# Changing an antibody against a Chryseobacterium SMI1/KNR4 protein

Target, an SMI1/KNR4 family protein from Chryseobacterium: MNWEPITLEELSLEISKGEKEMSPENFQFWNEIKFTTTKWTEHEFGDEGGGFWAVAKYKNFILYYNDIEDGFNISEFEKDGEIKEYGAEQDELQFALIKLRKLIEYYKI

Starting antibody Fv, with heavy and light chains each numbered sequentially: VH: QVQLQESGPGLVKPSQTLSLTCSFSGFSLSTKGARVGWIRQPSGKGLEWLAHILSRGVITYNPSLKSRLTISKDTSKNQVSLKITSVTAADTAVYFCARLSIVISGFDSWGQGTLVTVSS VL: DIQMTQSTSSLSASVGDRVTITCRASQSTIGSINWYQQKPGKAVKLLIYWLFFLNSGVPSRFSGSGSGTDYTLTISSLQQEDFATYFCQQLYKSVFTFGQGTKLEIK

Predicted starting complex, target first:
Amino acid sequence: MNWEPITLEELSLEISKGEKEMSPENFQFWNEIKFTTTKWTEHEFGDEGGGFWAVAKYKNFILYYNDIEDGFNISEFEKDGEIKEYGAEQDELQFALIKLRKLIEYYKI
Amino acid sequence: QVQLQESGPGLVKPSQTLSLTCSFSGFSLSTKGARVGWIRQPSGKGLEWLAHILSRGVITYNPSLKSRLTISKDTSKNQVSLKITSVTAADTAVYFCARLSIVISGFDSWGQGTLVTVSS
Amino acid sequence: DIQMTQSTSSLSASVGDRVTITCRASQSTIGSINWYQQKPGKAVKLLIYWLFFLNSGVPSRFSGSGSGTDYTLTISSLQQEDFATYFCQQLYKSVFTFGQGTKLEIK
């Protein structure tokens, strides 16, 4: 198996692809919550690649790229830097953002 | 149009290895994010996920069965195979293969299933 | 470990009824709950994915809801073609877990 972690250059292309497909409202929200990408730990599968790239945070939710599953995922977190739930979604960024907004609406946060 | 078809032995004796093949069309494992999985259903019972495999060869097994399962792919033939070792009557089921959708993380296209009976 | 419980194995209803099928997870999830429909002799169909979203081609009378560990599939006005077995499914930490199924029978 010749799996390698996604590079920042490759991640930037995935982010740009998603940004181009966002509605103006979702693009504004994305810009409010995104941050400089950094790796967060995830102990079930993330250790092999030194964690997963976290790309945005809203309240107790982290949006990250799972480069094993090739998709953007959402997890709750309790401690900065630690992903609580391994997500197997294969979403492009714009779809993961829609899911995050649905969670915010549903939980009224 | 996505289609999947299971092929299996029909009858397997206890302690032997059960081998299944999923042949599919309308998508390719060579594309990023393509995944195929196996699910089984004993008669009158619920569904039990067994394993899945990605285009890059990343494999996930049901932890309760992991020691007996082997999933593999042949990308050039659009096939995914599953082996279950040391079978017993508890492995008698209809076996389905299905595509995991790249966008929704769900089994969105299923084969019709193939019955495998474990009996002396 | 992870269990999905559909406590009702069989449910009877009439065409036009509002039907609710429930599912309880032993482990809470942010939204990785799917619902499937199985009819004899037919391929299994994905109805609802990620708690809320209808799969393509699924009639709008189907909806999903829930939070924490309790999830529901609702059919707002039951049709003859909705006679089937319904399964909930959770994806948690790379494991797909299905409920036992609820068989919906037409009165």

All structures and binding effects here are model predictions, not experimental findings.

## Design 1

Q: What is the expected effect of changing light Phe52 to Ile and light Leu91 to Trp?

A: Binding is expected to fall sharply. Phe52 lay against target Lys102 and Tyr106, and Leu91 against target Ala88. The variant has no reliable pose, though bulky Trp may crowd the small alanine.

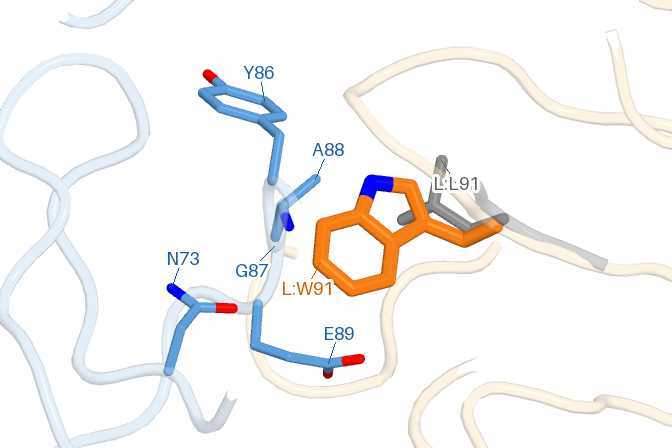
Light Leu91 to Trp, overlaid on the earlier pose near target Ala88 and Glu89, with the old side chain gray, the new one orange and target residues blue. These views use one predicted model apiece and draw its polar contacts as dashes; the discussion ignores those that don't recur across predictions.

## Design 2

Q: Does the antibody bind better with heavy Arg56 to Ile and heavy Ser105 to Arg?

A: No, it is predicted to bind far worse. Arg56 formed a salt bridge with target Asp70, and Ser105 a hydrogen bond with target Glu89. The new contacts are uncertain, but Ile cannot pair with an acid, and Arg may be too long to replace serine.

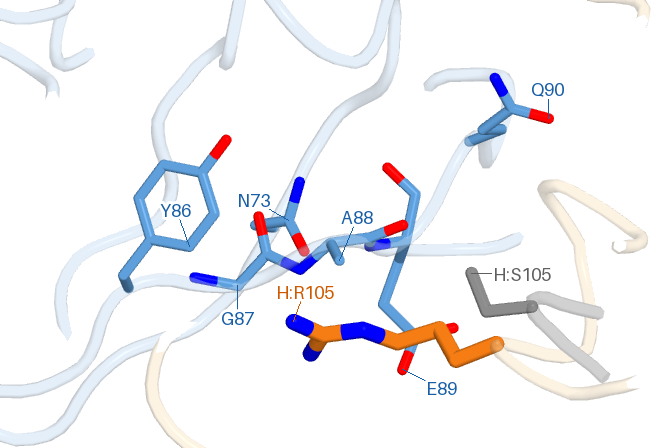
Heavy Ser105 to Arg, overlaid on the earlier pose near target Ala88, Glu89 and Gln90.

## Design 3

Q: Which binds more tightly, the starting design or a variant with heavy Gly57 to Asp and light Ser32 to Thr?

A: The starting design, by a wide predicted margin. Gly57 had no lasting contact, while Ser32 hydrogen-bonded to target Glu89. The variant cannot be placed with confidence; an added acid facing an acidic target, or threonine's extra methyl, could be responsible.

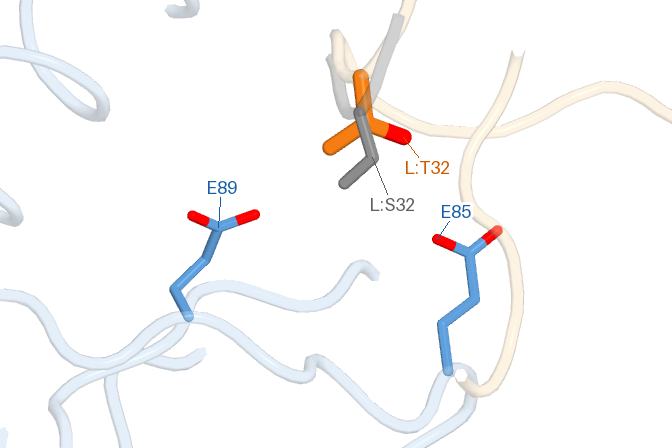
Light Ser32 to Thr, with target Glu85 and Glu89.

## Design 4

Q: Light Ile30 to Leu, Trp50 to Asp and Phe52 to Ala make a better binder. Agree or disagree?

A: Disagree; predicted binding is far weaker. Ile30 nestled among target Phe61, Ile74, Ser75 and Leu103, while the two rings covered target Lys99, Lys102, Leu103 and Tyr106. No dependable pose emerges, plausibly because so much nonpolar surface is gone.

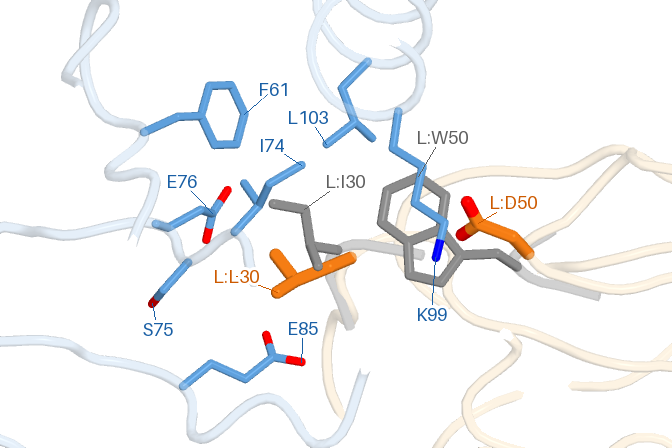
Light Ile30 to Leu and Trp50 to Asp, overlaid on the earlier pose near target Phe61, Ile74, Lys99 and Leu103.

## Design 5

Q: True or false: heavy Arg56 to Asn and heavy Val103 to Tyr would cost some binding.

A: False; a large gain is predicted, and this becomes the working design. Tyr103 rests on target Phe95 as valine did, and its ring may cover that aromatic side chain better. Asn56 gives up the salt bridge to target Asp70. Either change could account for the gain.

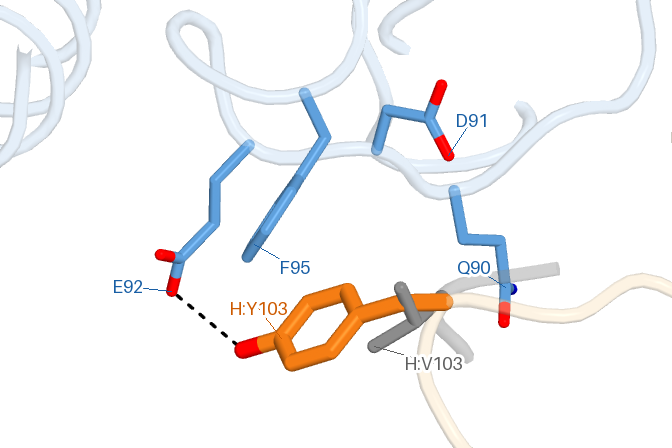
Heavy Val103 to Tyr, with target Gln90, Glu92 and Phe95.

## Design 6

Q: How should heavy Ser105 to Tyr, light Phe52 to Leu and light Ser94 to Phe affect binding?

A: They are expected to diminish it greatly. Ser105 hydrogen-bonded to target Glu89, Ser94 to target Glu69, and Phe52 leaned on a target helix. No trustworthy pose results, but large rings probably suit those acids less well than small hydroxyl groups do.

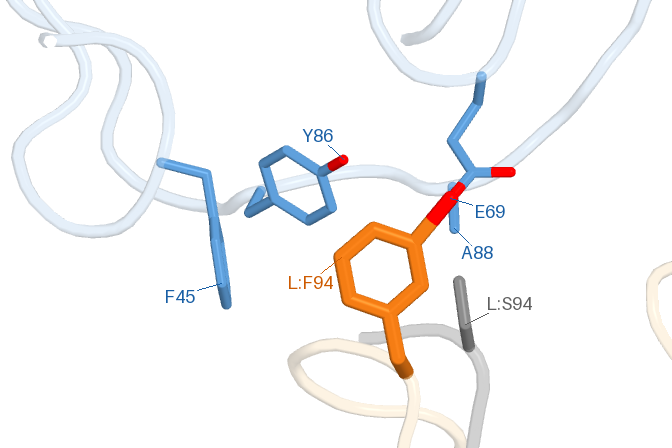
Light Ser94 to Phe, with target Phe45, Glu69 and Tyr86.

## Design 7

Q: Is binding better with heavy Tyr103 to Asn, light Ser28 to Asp and light Ile30 to Val?

A: Yes, it is predicted to be better, and all three changes are carried forward. Asn103 still meets target Phe95 and adds hydrogen bonds to target Glu92 and the Gln90 backbone, suggesting that this loop rewards a polar partner. Asp28 loses a faint contact with target Glu85, and the shorter Val30 no longer reaches target Phe61. Their separate contributions are unknown.

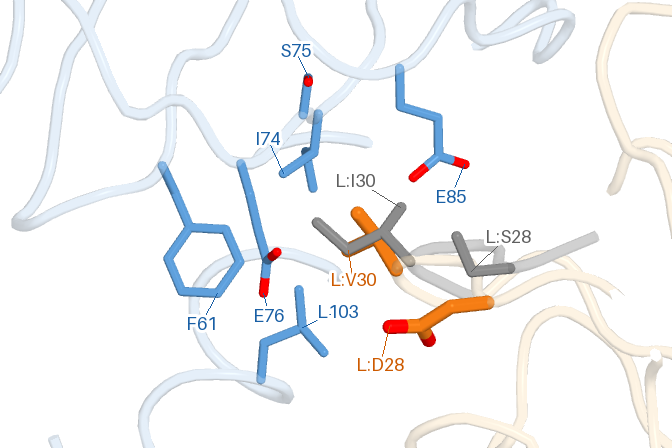
Light Ile30 to Val and Ser28 to Asp, with target Phe61, Ile74, Glu85 and Leu103.

## Design 8

Q: Compare the working design with a variant carrying heavy Gly57 to Ala and light Phe53 to Met: which binds more tightly?

A: The working design is predicted to. Phe53 spanned target Ile98, Lys99 and Lys102, whereas Met reaches only Lys102. Heavy position 57 makes no stable contact either way, so the missing ring is the likelier cause.

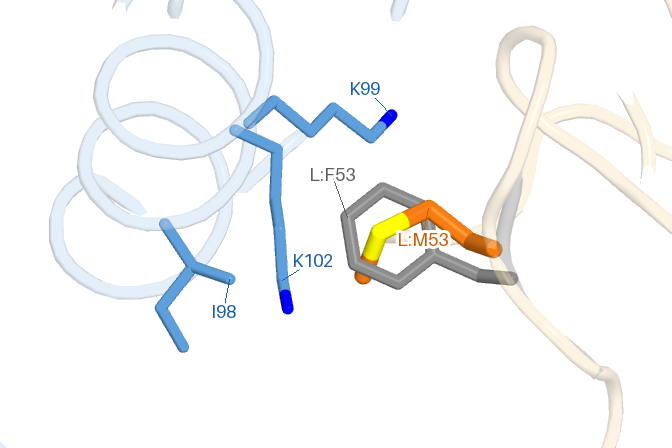
Light Phe53 to Met, with target Ile98, Lys99 and Lys102.

## Design 9

Q: Heavy Ile102 to Thr and light Leu91 to Phe improve the binder. Agree or disagree?

A: Disagree; modelled binding is far worse. Thr102 leaves target Glu92 and only grazes Gln90. Phe91 shifts from target Ala88 to Glu89, and light Thr29 and Val30 lose their hydrogen bonds to target Glu85, so the ring may disturb how the light chain sits.

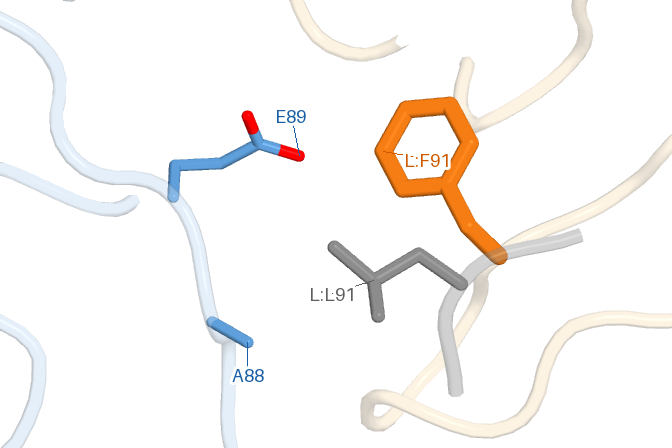
Light Leu91 to Phe, with target Ala88 and Glu89.

## Design 10

Q: True or false: light Ser32 to Asp and light Leu91 to Val would weaken binding.

A: True; a large loss is predicted. The pose is uncertain, but Asp32 would probably repel target Glu89, serine's former hydrogen-bond partner, and Val91 may fall short of target Ala88.

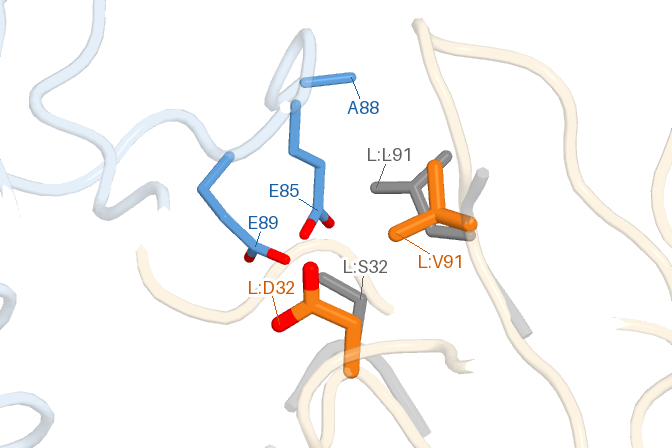
Light Ser32 to Asp and Leu91 to Val, overlaid on the earlier pose near target Glu85, Ala88 and Glu89.

## Design 11

Q: What is expected from heavy Ser105 to His, light Phe52 to Leu and light Ser94 to Leu?

A: Much weaker binding is expected. His105 keeps the hydrogen bond to target Glu89, and Leu52 still touches target Lys102 and Tyr106. Leu94 cannot hydrogen-bond to target Glu69, and light Val30 and Trp50 each lose some packing, which may explain part of the drop.

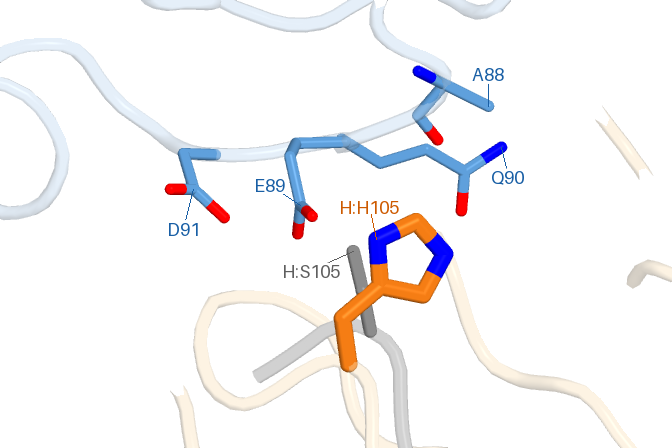
Heavy Ser105 to His, with target Ala88, Glu89 and Gln90.

## Design 12

Q: Does the antibody bind better with heavy Leu100 to Thr and light Val30 to Ile?

A: Yes, predicted binding improves, and both changes enter the working design. The restored Ile30 again packs against target Phe61 and Glu85. Thr100 brushes target Gln90, where leucine had no regular contact, and heavy Asn56 and Val58 now reach target Ile68. Fuller packing or a resettled heavy chain could be the reason.

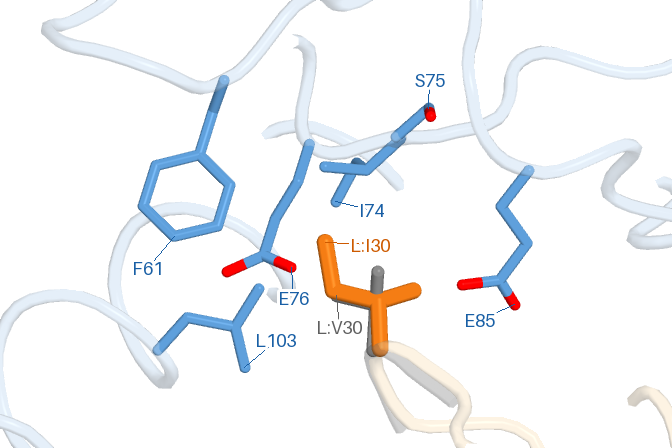
Light Val30 to Ile, with target Phe61, Ile74, Glu85 and Leu103.

## Design 13

Q: Which binds more tightly, the working design or one with heavy Ile102 to Val, heavy Asn103 to Ser and light Phe52 to Ser?

A: The working design, according to the prediction. Val102 still meets target Glu92, but Ser103 keeps only the hydrogen bonds to the target backbone. Ser52 loses target Tyr106 and scarcely reaches Lys102. Both serines may be too short for these sites.

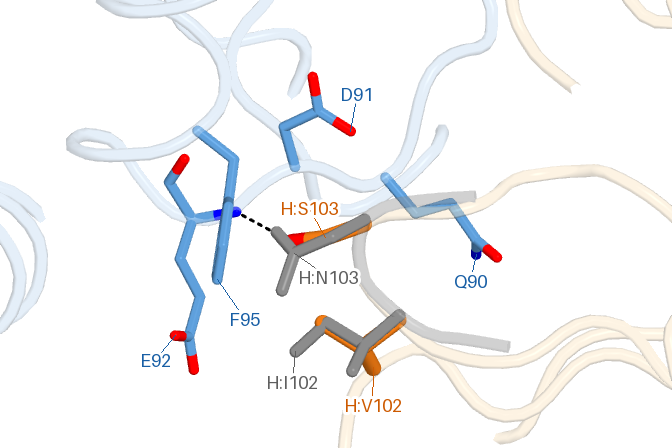
Heavy Asn103 to Ser and Ile102 to Val, with target Gln90, Glu92 and Phe95.

## Design 14

Q: Heavy Ile102 to Val and light Lys93 to Tyr give a better binder. Agree or disagree?

A: Disagree; predicted binding is about equal, so the working design stays. Val102 preserves the contact with target Glu92. Tyr93 trades a salt bridge with target Glu44 for packing and hydrogen bonds along target Lys84 to Tyr86, perhaps an even exchange.

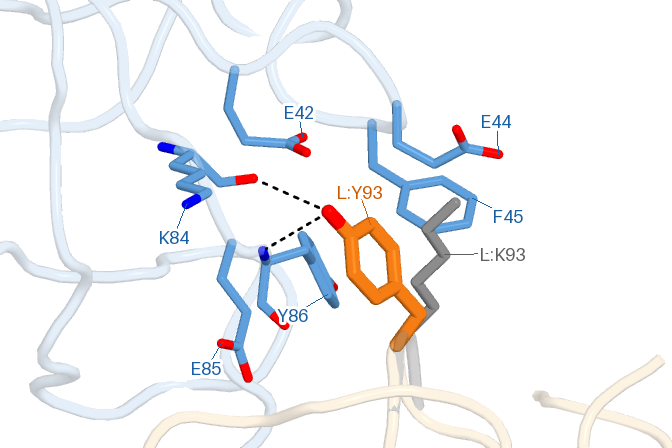
Light Lys93 to Tyr, with target Glu44, Lys84, Glu85 and Tyr86.

## Design 15

Q: True or false: heavy Ile102 to Ser and light Ile30 to Thr would cost some binding.

A: False; predicted binding is retained, though neither change is kept. Ser102 swaps packing against target Glu92 for a hydrogen bond to the target's Gln90 backbone. Thr30 loses target Phe61, Ile74 and Ser75 but adds a hydrogen bond to Glu85. The polar contacts may offset the lost packing.

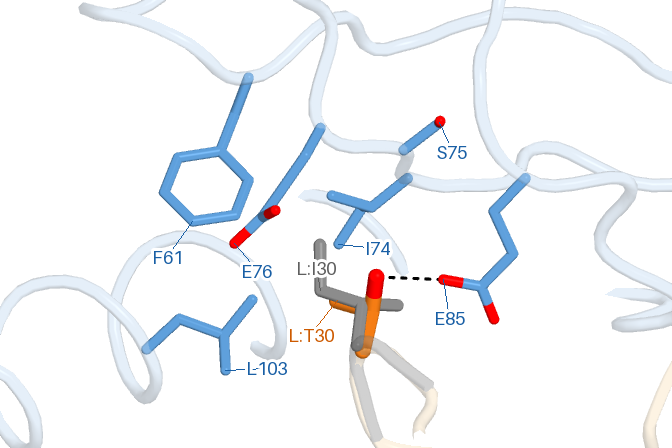
Light Ile30 to Thr, with target Phe61, Ile74, Glu85 and Leu103.

## Design 16

Q: What effect should light Thr29 to Leu and light Leu51 to Val have?

A: Little effect is expected, and the working design stands. Leu29 lies against target Glu85 instead of hydrogen-bonding to it, and Val51 loses a glancing contact with target Tyr107. The bond from light Ser32 to target Glu89 also disappears, suggesting that it is dispensable here.

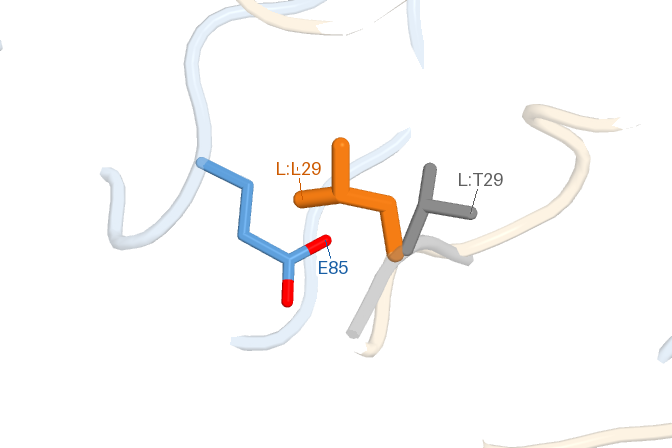
Light Thr29 to Leu, with target Glu85.

## Design 17

Q: Which binds more tightly, the working design or one with heavy Ala34 to Ile and light Ile30 to Val?

A: Neither; they are predicted to be equivalent, and the changes are not kept. Heavy position 34 only skims target Gln90 either way. Val30 this time holds target Phe61 along with Ile74 and Leu103, so the gain in design 12 cannot simply be credited to Ile30.

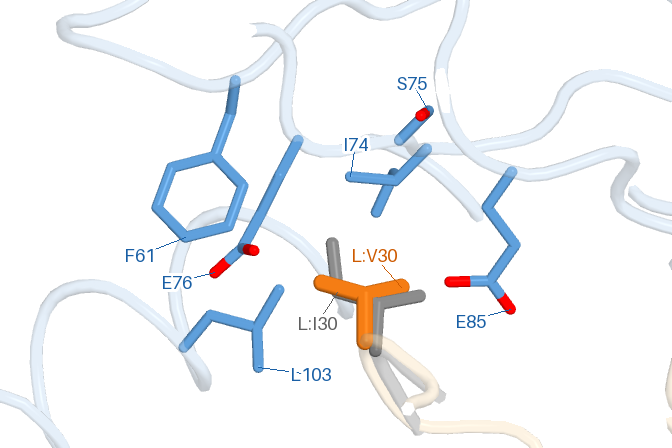
Light Ile30 to Val, with target Phe61, Ile74 and Leu103.

## What this target wants from a binder

The best overall is design 12, predicted to bind far better than the start. It carries heavy Arg56 to Asn, Leu100 to Thr and Val103 to Asn, plus light Ser28 to Asp.

Its sequence: VH: QVQLQESGPGLVKPSQTLSLTCSFSGFSLSTKGARVGWIRQPSGKGLEWLAHILSNGVITYNPSLKSRLTISKDTSKNQVSLKITSVTAADTAVYFCARTSINISGFDSWGQGTLVTVSS VL: DIQMTQSTSSLSASVGDRVTITCRASQDTIGSINWYQQKPGKAVKLLIYWLFFLNSGVPSRFSGSGSGTDYTLTISSLQQEDFATYFCQQLYKSVFTFGQGTKLEIK

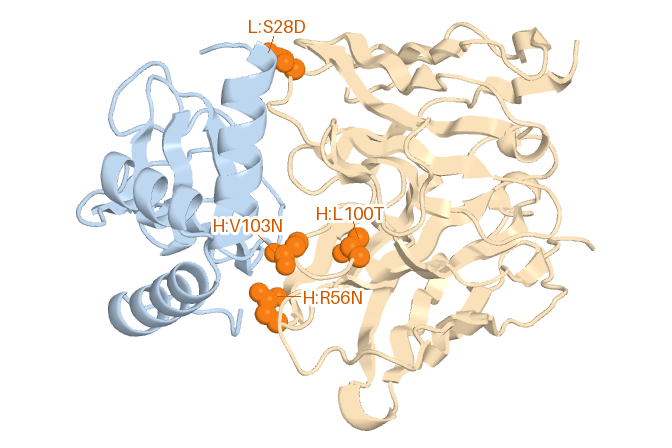
The final complex, with the target pale blue, the binder pale orange and side chains that differ from the start as orange spheres.

The predictions favor aromatic rings at light 50, 52 and 53, spread over the target helix from Ile98 to Tyr106. They also favor a beta-branched residue (Ile, Val or Thr) at light 30, beside target Leu103, and Leu at light 91, against target Ala88.

Along the target's acidic loops, they favor compact hydrogen-bonding side chains: Asn at heavy 103 for target Gln90 and Glu92, Ser at heavy 105 and light 32 for target Glu89, and Ser at light 94 for target Glu69. Heavy Lys32 and Arg35 add salt bridges to target Glu14 and Glu69. Light 29 and 93 appear more tolerant, and heavy 102 seems to accept Val or Ser.

The predictions argue against enlarging those serines, replacing light Leu91 or removing the rings that cover the helix. Since every design combines changes, these preferences for single positions remain inferences.